# A nanobody and its variants against a flavin reductase like protein

The starting design was a 118-residue nanobody modelled against a flavin reductase like domain-containing protein from Veillonellaceae. Nothing was measured in a lab: every structure and outcome came from computational prediction.

Target sequence: MSFIQLSPEKWNFNVFNAIKNWMVLTAGTPSNCNSMIVSWGALGIMWNKPTASVYVRESRYTLPFMQEEDYFTLSILPMTYETDMKYLGSHSGRNENKYAKTNLHPISVGPAIGIEEANYIMVIKKQLVTKLDFCNYYDKEIYEQWYSHKDKNNDHYMFMGEIINIFKRI

Starting nanobody: EVKLVESGGGLVQPGGSLRLSCAASGFTFENYVMGWYRQTPGKQRDLVADILGDGTTYYGDSVKGRFTISRDNTKNTVYLQMNSLKPEDTAVYYCAAHHFMDPDKVYWGQGTQVTVSS

Predicted starting complex, target first:
């Protein structure tokens, strides 16, 4: 598989469609990495740099990987891998090697780990981490909807960082 | 309150069949992955099979071809049809549920014993 590097200014796609159609969030090292599906996120400009934000619940096995690593990736896959992405998103890596149940392969991409089968891989240098606490919600009904009852004590952390590379499959 | 109630366990001879059922409440059934896990004493719970809201299924290697998971979204119920049962299938079987996007927050039933013995 061959990739070329893009500048953010030349990357033309609908960000809402990309996020809604799931991205694969990957963090870790070549010997110990984990992936999950994300359907929340943001791409933008902060600190005069292209940035990405992702959201990870306290419960997720991926959380310690995101907390420990300096980098993470977001991979955008062709829809032919929809069943594989469903597996990654609906199963925990806590007690299994999820990749072994899929046709997806983690690979080294610069300082990070991405998904070989992706059309695009964003390499993100982690810059900001914050917990989305109750006290920071202006609309408290949103917090009640997503973080009460069966979801109590399972808030999201936001991870934001600079997109240092965008790799496109050729 | 999330509630999962299993039924259908019991004693069966090798080569026999059983059908497990799990009635679910306390969440929007279609948004949850429903599954069956099994556990023998002193070991961790192993995934037997699970099924997504859209009907997509996954099976453990040791039961593939012998067990069939299904769901009825109108009855909020998941089923496990177990055929060609072997002594090594003897375990406590647990119904499990988690939101499609949060597989690390799992809700469990009380478990039902399945014993395969002559």
């Amino acid at each position: 598989m061959s990739f070329i590097q893009l500048s953010p200014e030349k990357w033309n796609f609908n960000v809402f469609n990309a996020i809604k159609n799931w991205m694969v969030l990957t963090a870790g090292t070549p010997s110990n990495c984990n992936s999950m599906i994300v359907s929340w996120g943001a791409l933008g400009i902060m600190w005069n740099k292209p940035t990405a934000s992702v959201y990870v619940r306290e419960s997720r096995y991926t959380l310690p990987f995101m907390q420990e690593e300096d980098y993470f990736t977001l991979s955008i896959l062709p829809m032919t891998y929809e069943t594989d992405m469903k597996y990654l998103g609906s199963h925990s890596g806590r007690n299994e090697n999820k990749y072994a149940k899929t046709n997806l392969h983690p690979i080294s991409v610069g300082p990070a780990i991405g998904i070989e089968e992706a059309n695009y891989i964003m390499v993100i240098k982690k810059q900001l981490v914050t917990k989305l606490d109750f006290c920071n919600y202006y609309d408290k009904e949103i917090y009640e909807q997503w973080y009460s009852h069966k979801d109590k004590n399972n808030d999201h952390y936001m991870f934001m960082g600079e997109i240092i590379n965008i790799f496109k499959r050729i | 309150e999330v509630k999962l109630v299993e039924s259908g366990g019991g004693l069966v001879q090798p080569g026999g069949s059983l059908r497990l059922s799990c009635a679910a409440s306390g969440f929007t059934f279609e948004n949850y992955v429903m599954g069956w896990y099994r556990q023998t004493p002193g070991k961790q719970r192993d995934l037997v099979a699970d099924i997504l809201g859209d009907g997509t299924t996954y099976y453990g290697d040791s039961v593939k071809g012998r067990f069939t998971i299904s769901r009825d979204n109108t009855k909020n119920t998941v089923y496990l049809q177990m055929n060609s049962l072997k002594p090594e299938d003897t375990a406590v079987y647990y119904c499990a549920a988690h939101h499609f996007m949060d597989p690390d927050k799992v809700y469990w039933g009380q478990g039902t014993q399945v014993t395969v013995s002559s």

Numbering is sequential along each chain, with no antibody scheme. The nanobody's CDR3 lay across the target loops around Arg60 and His91, while CDR2 rested on the target helix bearing Thr83, Lys86 and Tyr87. Binder residues Val2, Phe27, Tyr32 and Tyr107 gathered around target Lys150. Each trial edited the best design so far, called the parent.

Trial 1. H98Y/D104W changed two CDR3 residues. His98 had hydrogen-bonded to the backbone of target Ser90, and Asp104 had formed salt bridges with target Arg60 and Arg94. The predicted effect on affinity was strongly detrimental. The nanobody could no longer be placed with confidence. A bulky indole probably suited that charged site poorly, though either edit could have contributed.

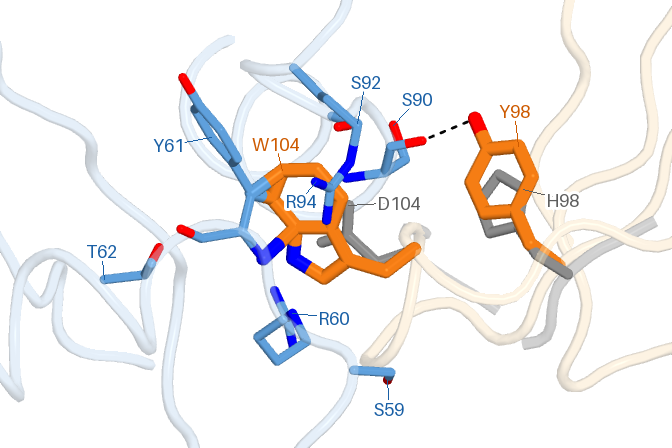
D104W and H98Y near target Arg60, Ser90 and Arg94, with old side chains gray, new ones orange and target residues blue. These views use one predicted model apiece and draw its polar contacts as dashes; the discussion ignores those that don't recur across predictions.

Trial 2. D54H/F100D replaced CDR2's Asp54, which had paired with target Lys86, and CDR3's Phe100, which had leaned on target Trp22 and Ser90. The pair was a large loss for predicted binding. No reliable complex emerged, plausibly because a salt bridge and an aromatic contact were removed together.

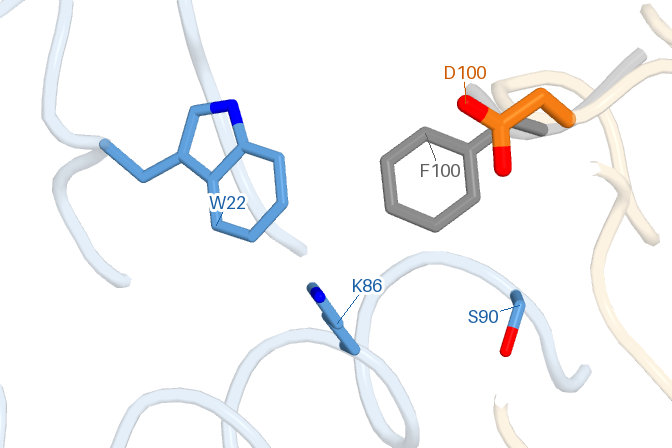
F100D beside target Trp22, Lys86 and Ser90.

Trial 3. Y58L removed a CDR2 ring that had lain against target Tyr87 and His91 and hydrogen-bonded to the helix backbone. Modelled against the target, this was a steep regression from the parent. The binder's position became uncertain, suggesting that leucine could not stand in for a broad, flat ring.

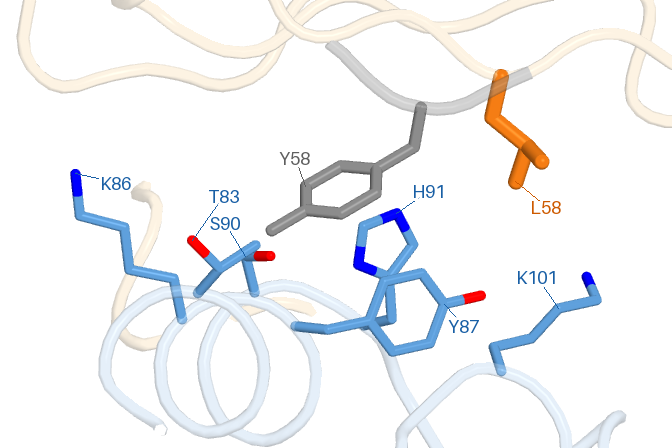
Y58L near target Thr83, Tyr87 and His91.

Trial 4. Here F27L/L52M/D54N was examined. Phe27 in CDR1 had touched target Lys150, while Leu52 and Asp54 in CDR2 had both met target Lys86. Computed binding was greatly diminished. There was no dependable structure to inspect. Losing Asp54's charge, as in trial 2, was one possible cause, but that change was never isolated.

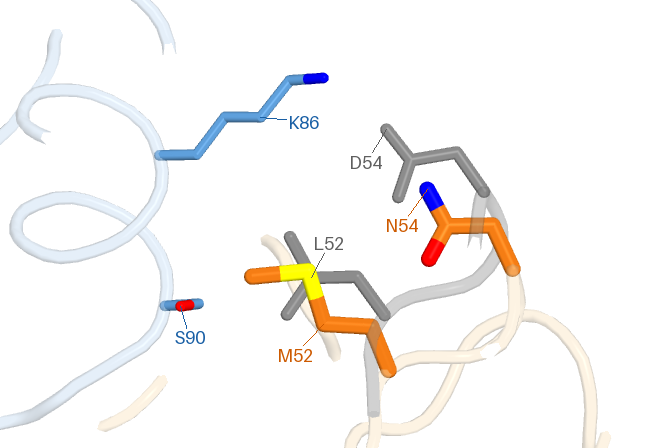
L52M and D54N beside target Lys86 and Ser90.

Trial 5. F27D/D102T replaced the ring beside target Lys150 and a CDR3 aspartate that had hydrogen-bonded to target Ser59 and Asn154. Following these edits, the target was expected to be bound far worse than by the parent. The prediction settled on no clear arrangement. Threonine may have been a poor substitute for the carboxylate, or the ring may have been missed.

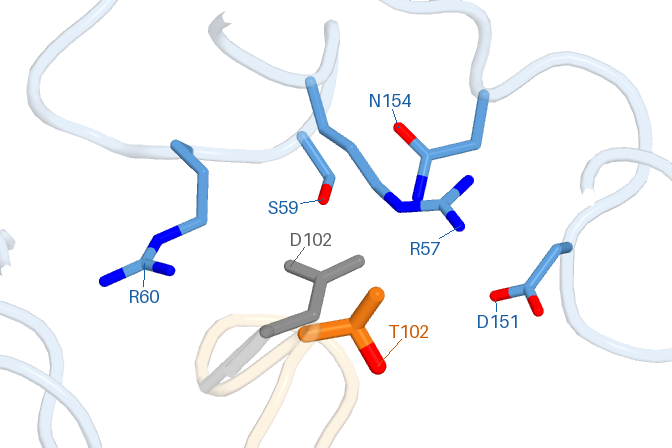
D102T among target Arg57, Ser59, Arg60 and Asn154.

Trial 6. M101E/P103A altered the middle of CDR3, where Met101 had rested on target Ile37 and Val38, and Pro103 on target Arg60, Ser90 and His91. The effect on predicted binding was positive, and this became the parent. Glu101 gave up the hydrophobic contacts but kept a backbone hydrogen bond to target Arg60, and Ala103 sat against target Ser90, His91 and Ser92. Binder Asp102 gained a salt bridge to target Arg60, so a small adjustment of the loop may explain the benefit.

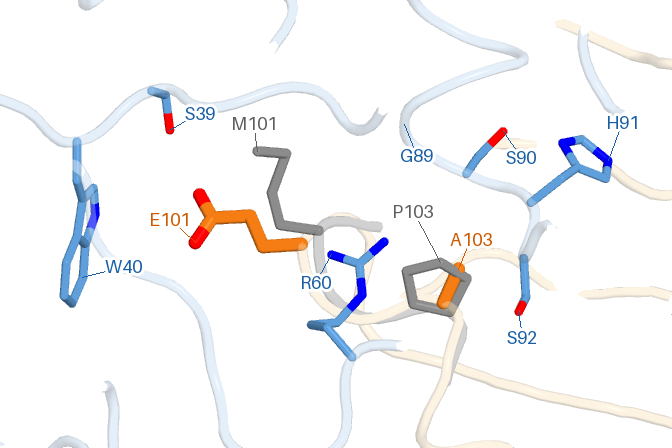
P103A and M101E near target Ser39, Arg60, Ser90 and His91.

Trial 7. Y58F removed the hydroxyl through which binder Tyr58 had bonded to the backbone of target Thr83 and Tyr87. The expected effect on affinity was beneficial, and the edit was carried forward. Phe58 still nestled against target Thr83, Lys86, Tyr87 and His91. Taken with the leucine result, this suggested that the ring was what mattered, and that the hydroxyl's bonds did not repay the cost of accommodating it.

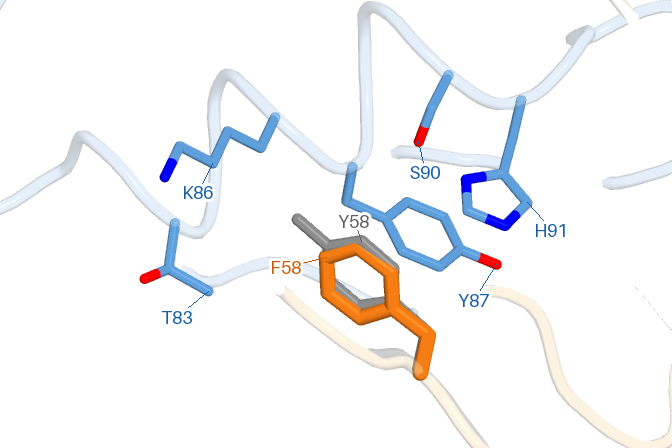
Y58F against target Thr83, Lys86, Tyr87 and His91.

Trial 8. V33S changed a CDR1 valine that had only grazed target Ser90. It was a heavy loss for modelled binding. Ser33 made no lasting contact, and binder Val2 and Phe27 left target Lys150, although binder Asp104 drew against target Arg94. Valine's own contact hardly explained so large a drop; perhaps it supported the neighbouring loops.

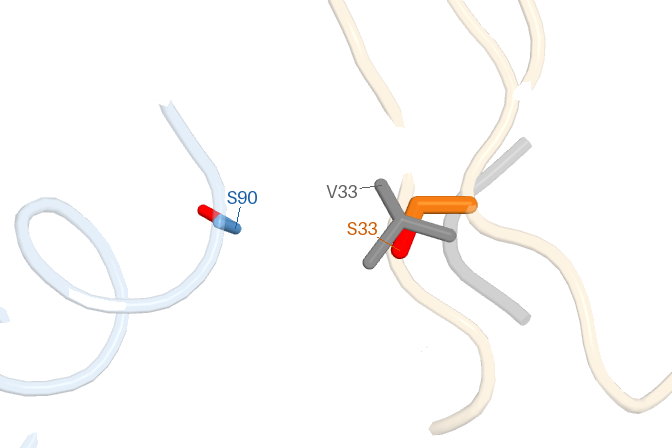
V33S next to target Ser90.

Trial 9. F100Y/D102N made two conservative CDR3 swaps. In this parent Phe100 had merely brushed target Gly89, whereas Asp102 had engaged target Ser59, Arg60 and Asn154. The prediction was a marked regression from the parent. Tyr100 stayed at the margin, Asn102 scarcely reached target Ser59, and some packing on target Lys150 and Ser90 disappeared. The missing charge seemed the likelier cause, though the edits were not separated.

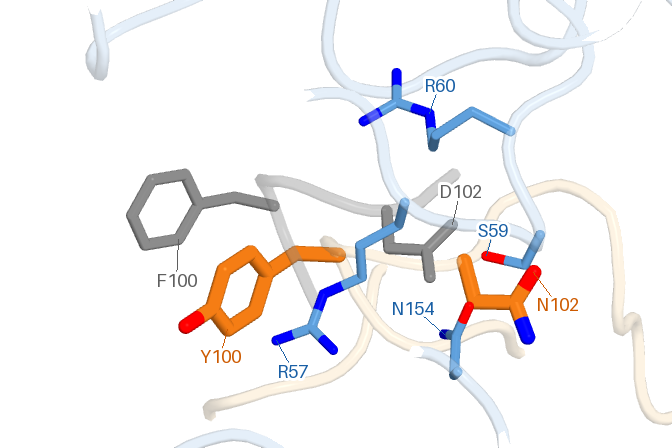
D102N and F100Y with target Arg57, Ser59, Arg60 and Asn154.

Trial 10. Next came K105E, reversing the charge of a CDR3 lysine that had hydrogen-bonded to the backbone of target Lys150. Predicted binding was sharply diminished. Glu105 only skimmed target Ser59, binder Asp102 lost its bridge to target Arg60, and binder Tyr107 lost its bond to target Lys150. A carboxylate cannot donate a hydrogen bond, and nearby target Asp151 may also have repelled it.

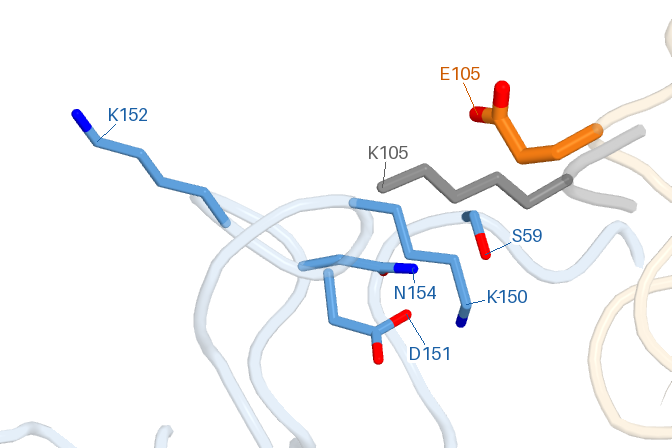
K105E near target Ser59, Lys150 and Asp151.

Trial 11. A103R put arginine where binder Ala103 had touched target Ser90, His91 and Ser92. After this edit, the target was predicted to be held much more weakly than by the parent. No trustworthy placement was found. A long cation probably lacked room there, and would have lain close to target Arg60.

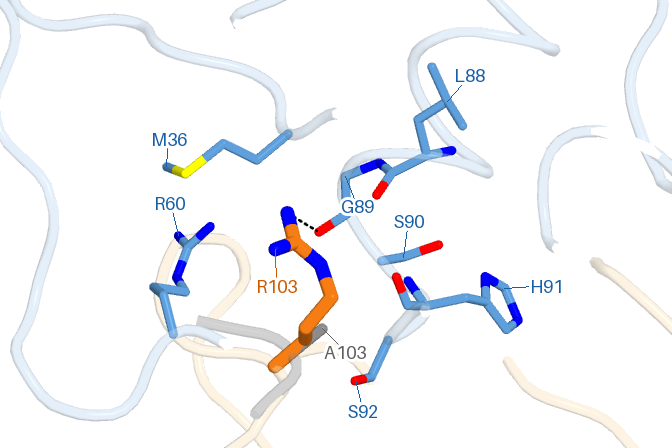
A103R among target Arg60, Ser90, His91 and Ser92.

Trial 12. F58Y/E101M/V106E restored two starting residues and added an acid to CDR3. Phe58 had lain on the target helix, Glu101 had hydrogen-bonded to target Ser39 and Arg60, and Val106 had no regular partner. The computed effect on binding was strongly negative. The complex was too uncertain to read. Undoing trial 7 may have contributed, and Glu106 may have disturbed the loop.

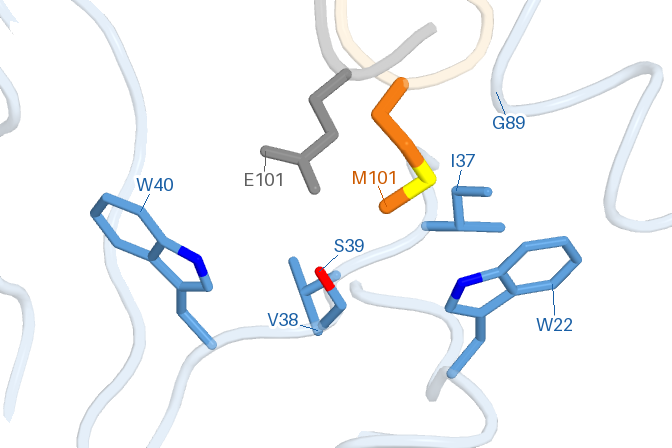
E101M near target Trp22, Ile37, Val38 and Ser39.

Trial 13. E30S/H98A/A103G shortened three binder side chains. Glu30 in CDR1 had made no consistent contact, while His98 and Ala103 had both met target Ser90. The modelled effect on affinity was severely detrimental. Neither Ser30 nor Ala98 held the target, and Gly103 made a backbone hydrogen bond with target Gly89. Contacts appeared elsewhere, but CDR2 lost some with target Lys86 and Ser90, suggesting that the trimmed binder sat differently.

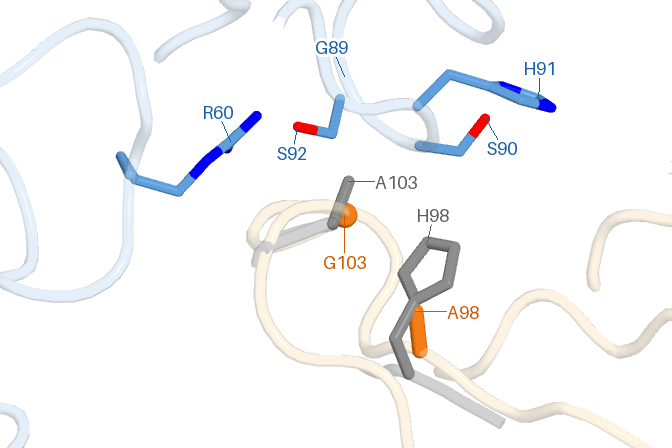
A103G and H98A around target Gly89, Ser90 and His91.

Trial 14. H99E/E101M/A103P changed CDR3's His99, which had no stable contact, along with Glu101, bonded to target Ser39 and Arg60, and Ala103, beside target Ser90 to Ser92. The combination was a gain for predicted binding and became the parent. Met101 covered target Ile37, Val38 and Ser39 and added a backbone bond to target Gly89, while Pro103 fitted between target Arg60 and His91. Binder Phe100 reached target Ile37 and Lys86, though Asp102 lost its bridge to target Arg60. Fuller packing may have outweighed that loss. Glu99 lay near the like-charged target Asp151, which offered no explanation for the gain.

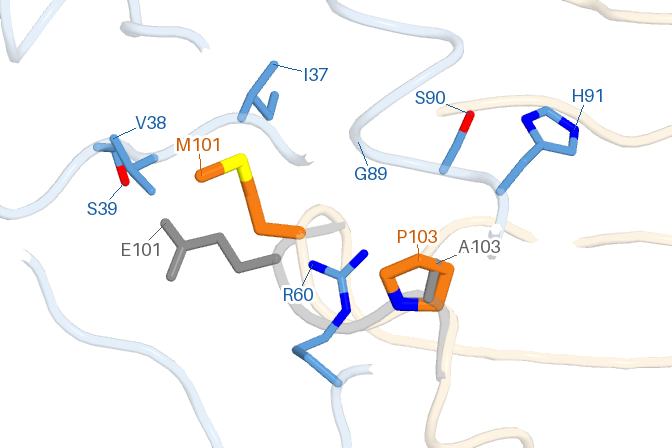
A103P and E101M with target Ile37, Val38, Arg60 and Gly89.

Trial 15. G26R/D50N/H98D edited all three CDRs. Gly26 had lightly touched target Lys150, Asp50 had hydrogen-bonded to target His91, and His98 had held target Ser90. The result was a predicted regression from the parent. Asn50 kept its bond and added another to the backbone of target Ser90, but Arg26 and Asp98 found no steady partners, and binder Phe27 left target Lys150. Losing His98 was a plausible cause, shared with trials 1 and 13.

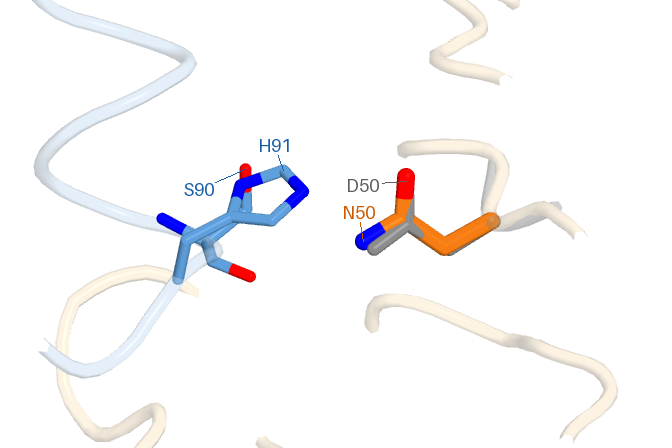
D50N beside target Ser90 and His91.

Trial 16. Here G26S/L52I was examined, changing the CDR1 glycine near target Lys150 and the CDR2 leucine on target Lys86. Predicted binding was essentially unaffected, and the parent stayed. Ile52 kept the contact, probably because it offered a similar hydrocarbon surface, and Ser26 had no persistent one. Binder Phe27 again left target Lys150 and CDR3's packing shifted, at no evident net cost.

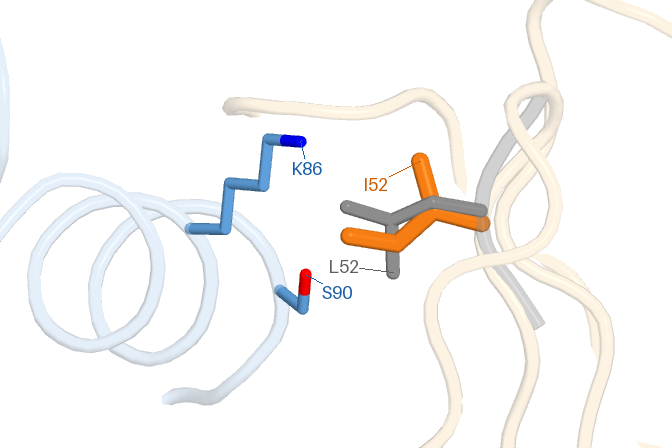
L52I beside target Lys86 and Ser90.

Trial 17. F27Y/D104S added a hydroxyl to the CDR1 ring on target Lys150 and replaced the CDR3 acid bridging target Arg60 and Arg94. Following these edits, the target was expected to be bound far less well than by the parent. Tyr27 came away from the target. Ser104 hydrogen-bonded to target Ser59, Ser92 and Arg94 but could form no salt bridges, and binder Asp102 lost its own with target Arg57. Hydrogen bonds probably could not replace charge here, although Tyr27 may have shared the blame.

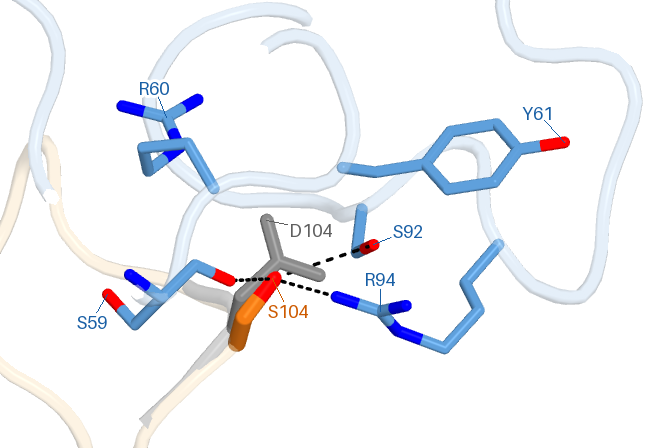
D104S among target Ser59, Arg60, Ser92 and Arg94.

The best design overall was that of trial 14, predicted to bind far better than the start. Because positions 101 and 103 had returned to their original residues, it differed from the start only by Y58F/H99E.

Final nanobody: EVKLVESGGGLVQPGGSLRLSCAASGFTFENYVMGWYRQTPGKQRDLVADILGDGTTFYGDSVKGRFTISRDNTKNTVYLQMNSLKPEDTAVYYCAAHEFMDPDKVYWGQGTQVTVSS

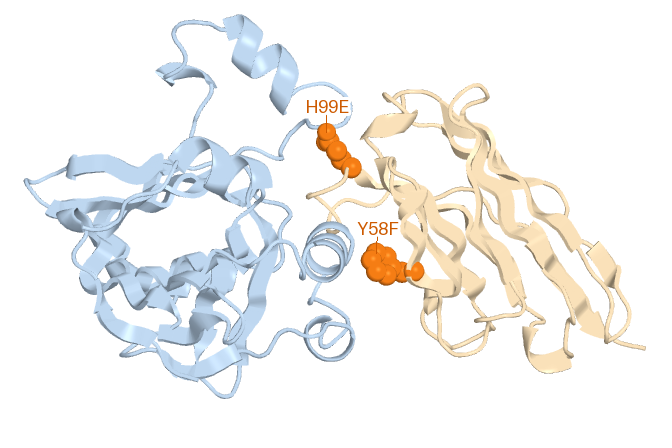
The whole final complex, with the target pale blue, the binder pale orange and side chains that differ from the start as orange spheres.

For this target, the predictions favored a CDR3 that combined negative charge with close packing. Binder Asp102 and Asp104 faced target Arg57, Arg60 and Arg94, while binder Phe100 and Met101 covered the patch around target Trp22, Ile37 and Val38. Binder position 103 suited a compact proline or alanine, and glutamate at 101 was workable alongside the alanine. His98 and Lys105 on the binder supplied hydrogen bonds to the target backbone. Outside CDR3, the predictions preferred phenylalanine at 58 against the target helix and valine at 33, and accepted leucine or isoleucine at 52.

The clearest things to avoid, each tested alone, were leucine at 58, serine at 33, arginine at 103 and glutamate at 105. Every variant that replaced binder Asp54, His98, Phe100, Asp102 or Asp104 also had weaker predicted binding, but always in company with other edits, so the case for keeping each of those was less direct.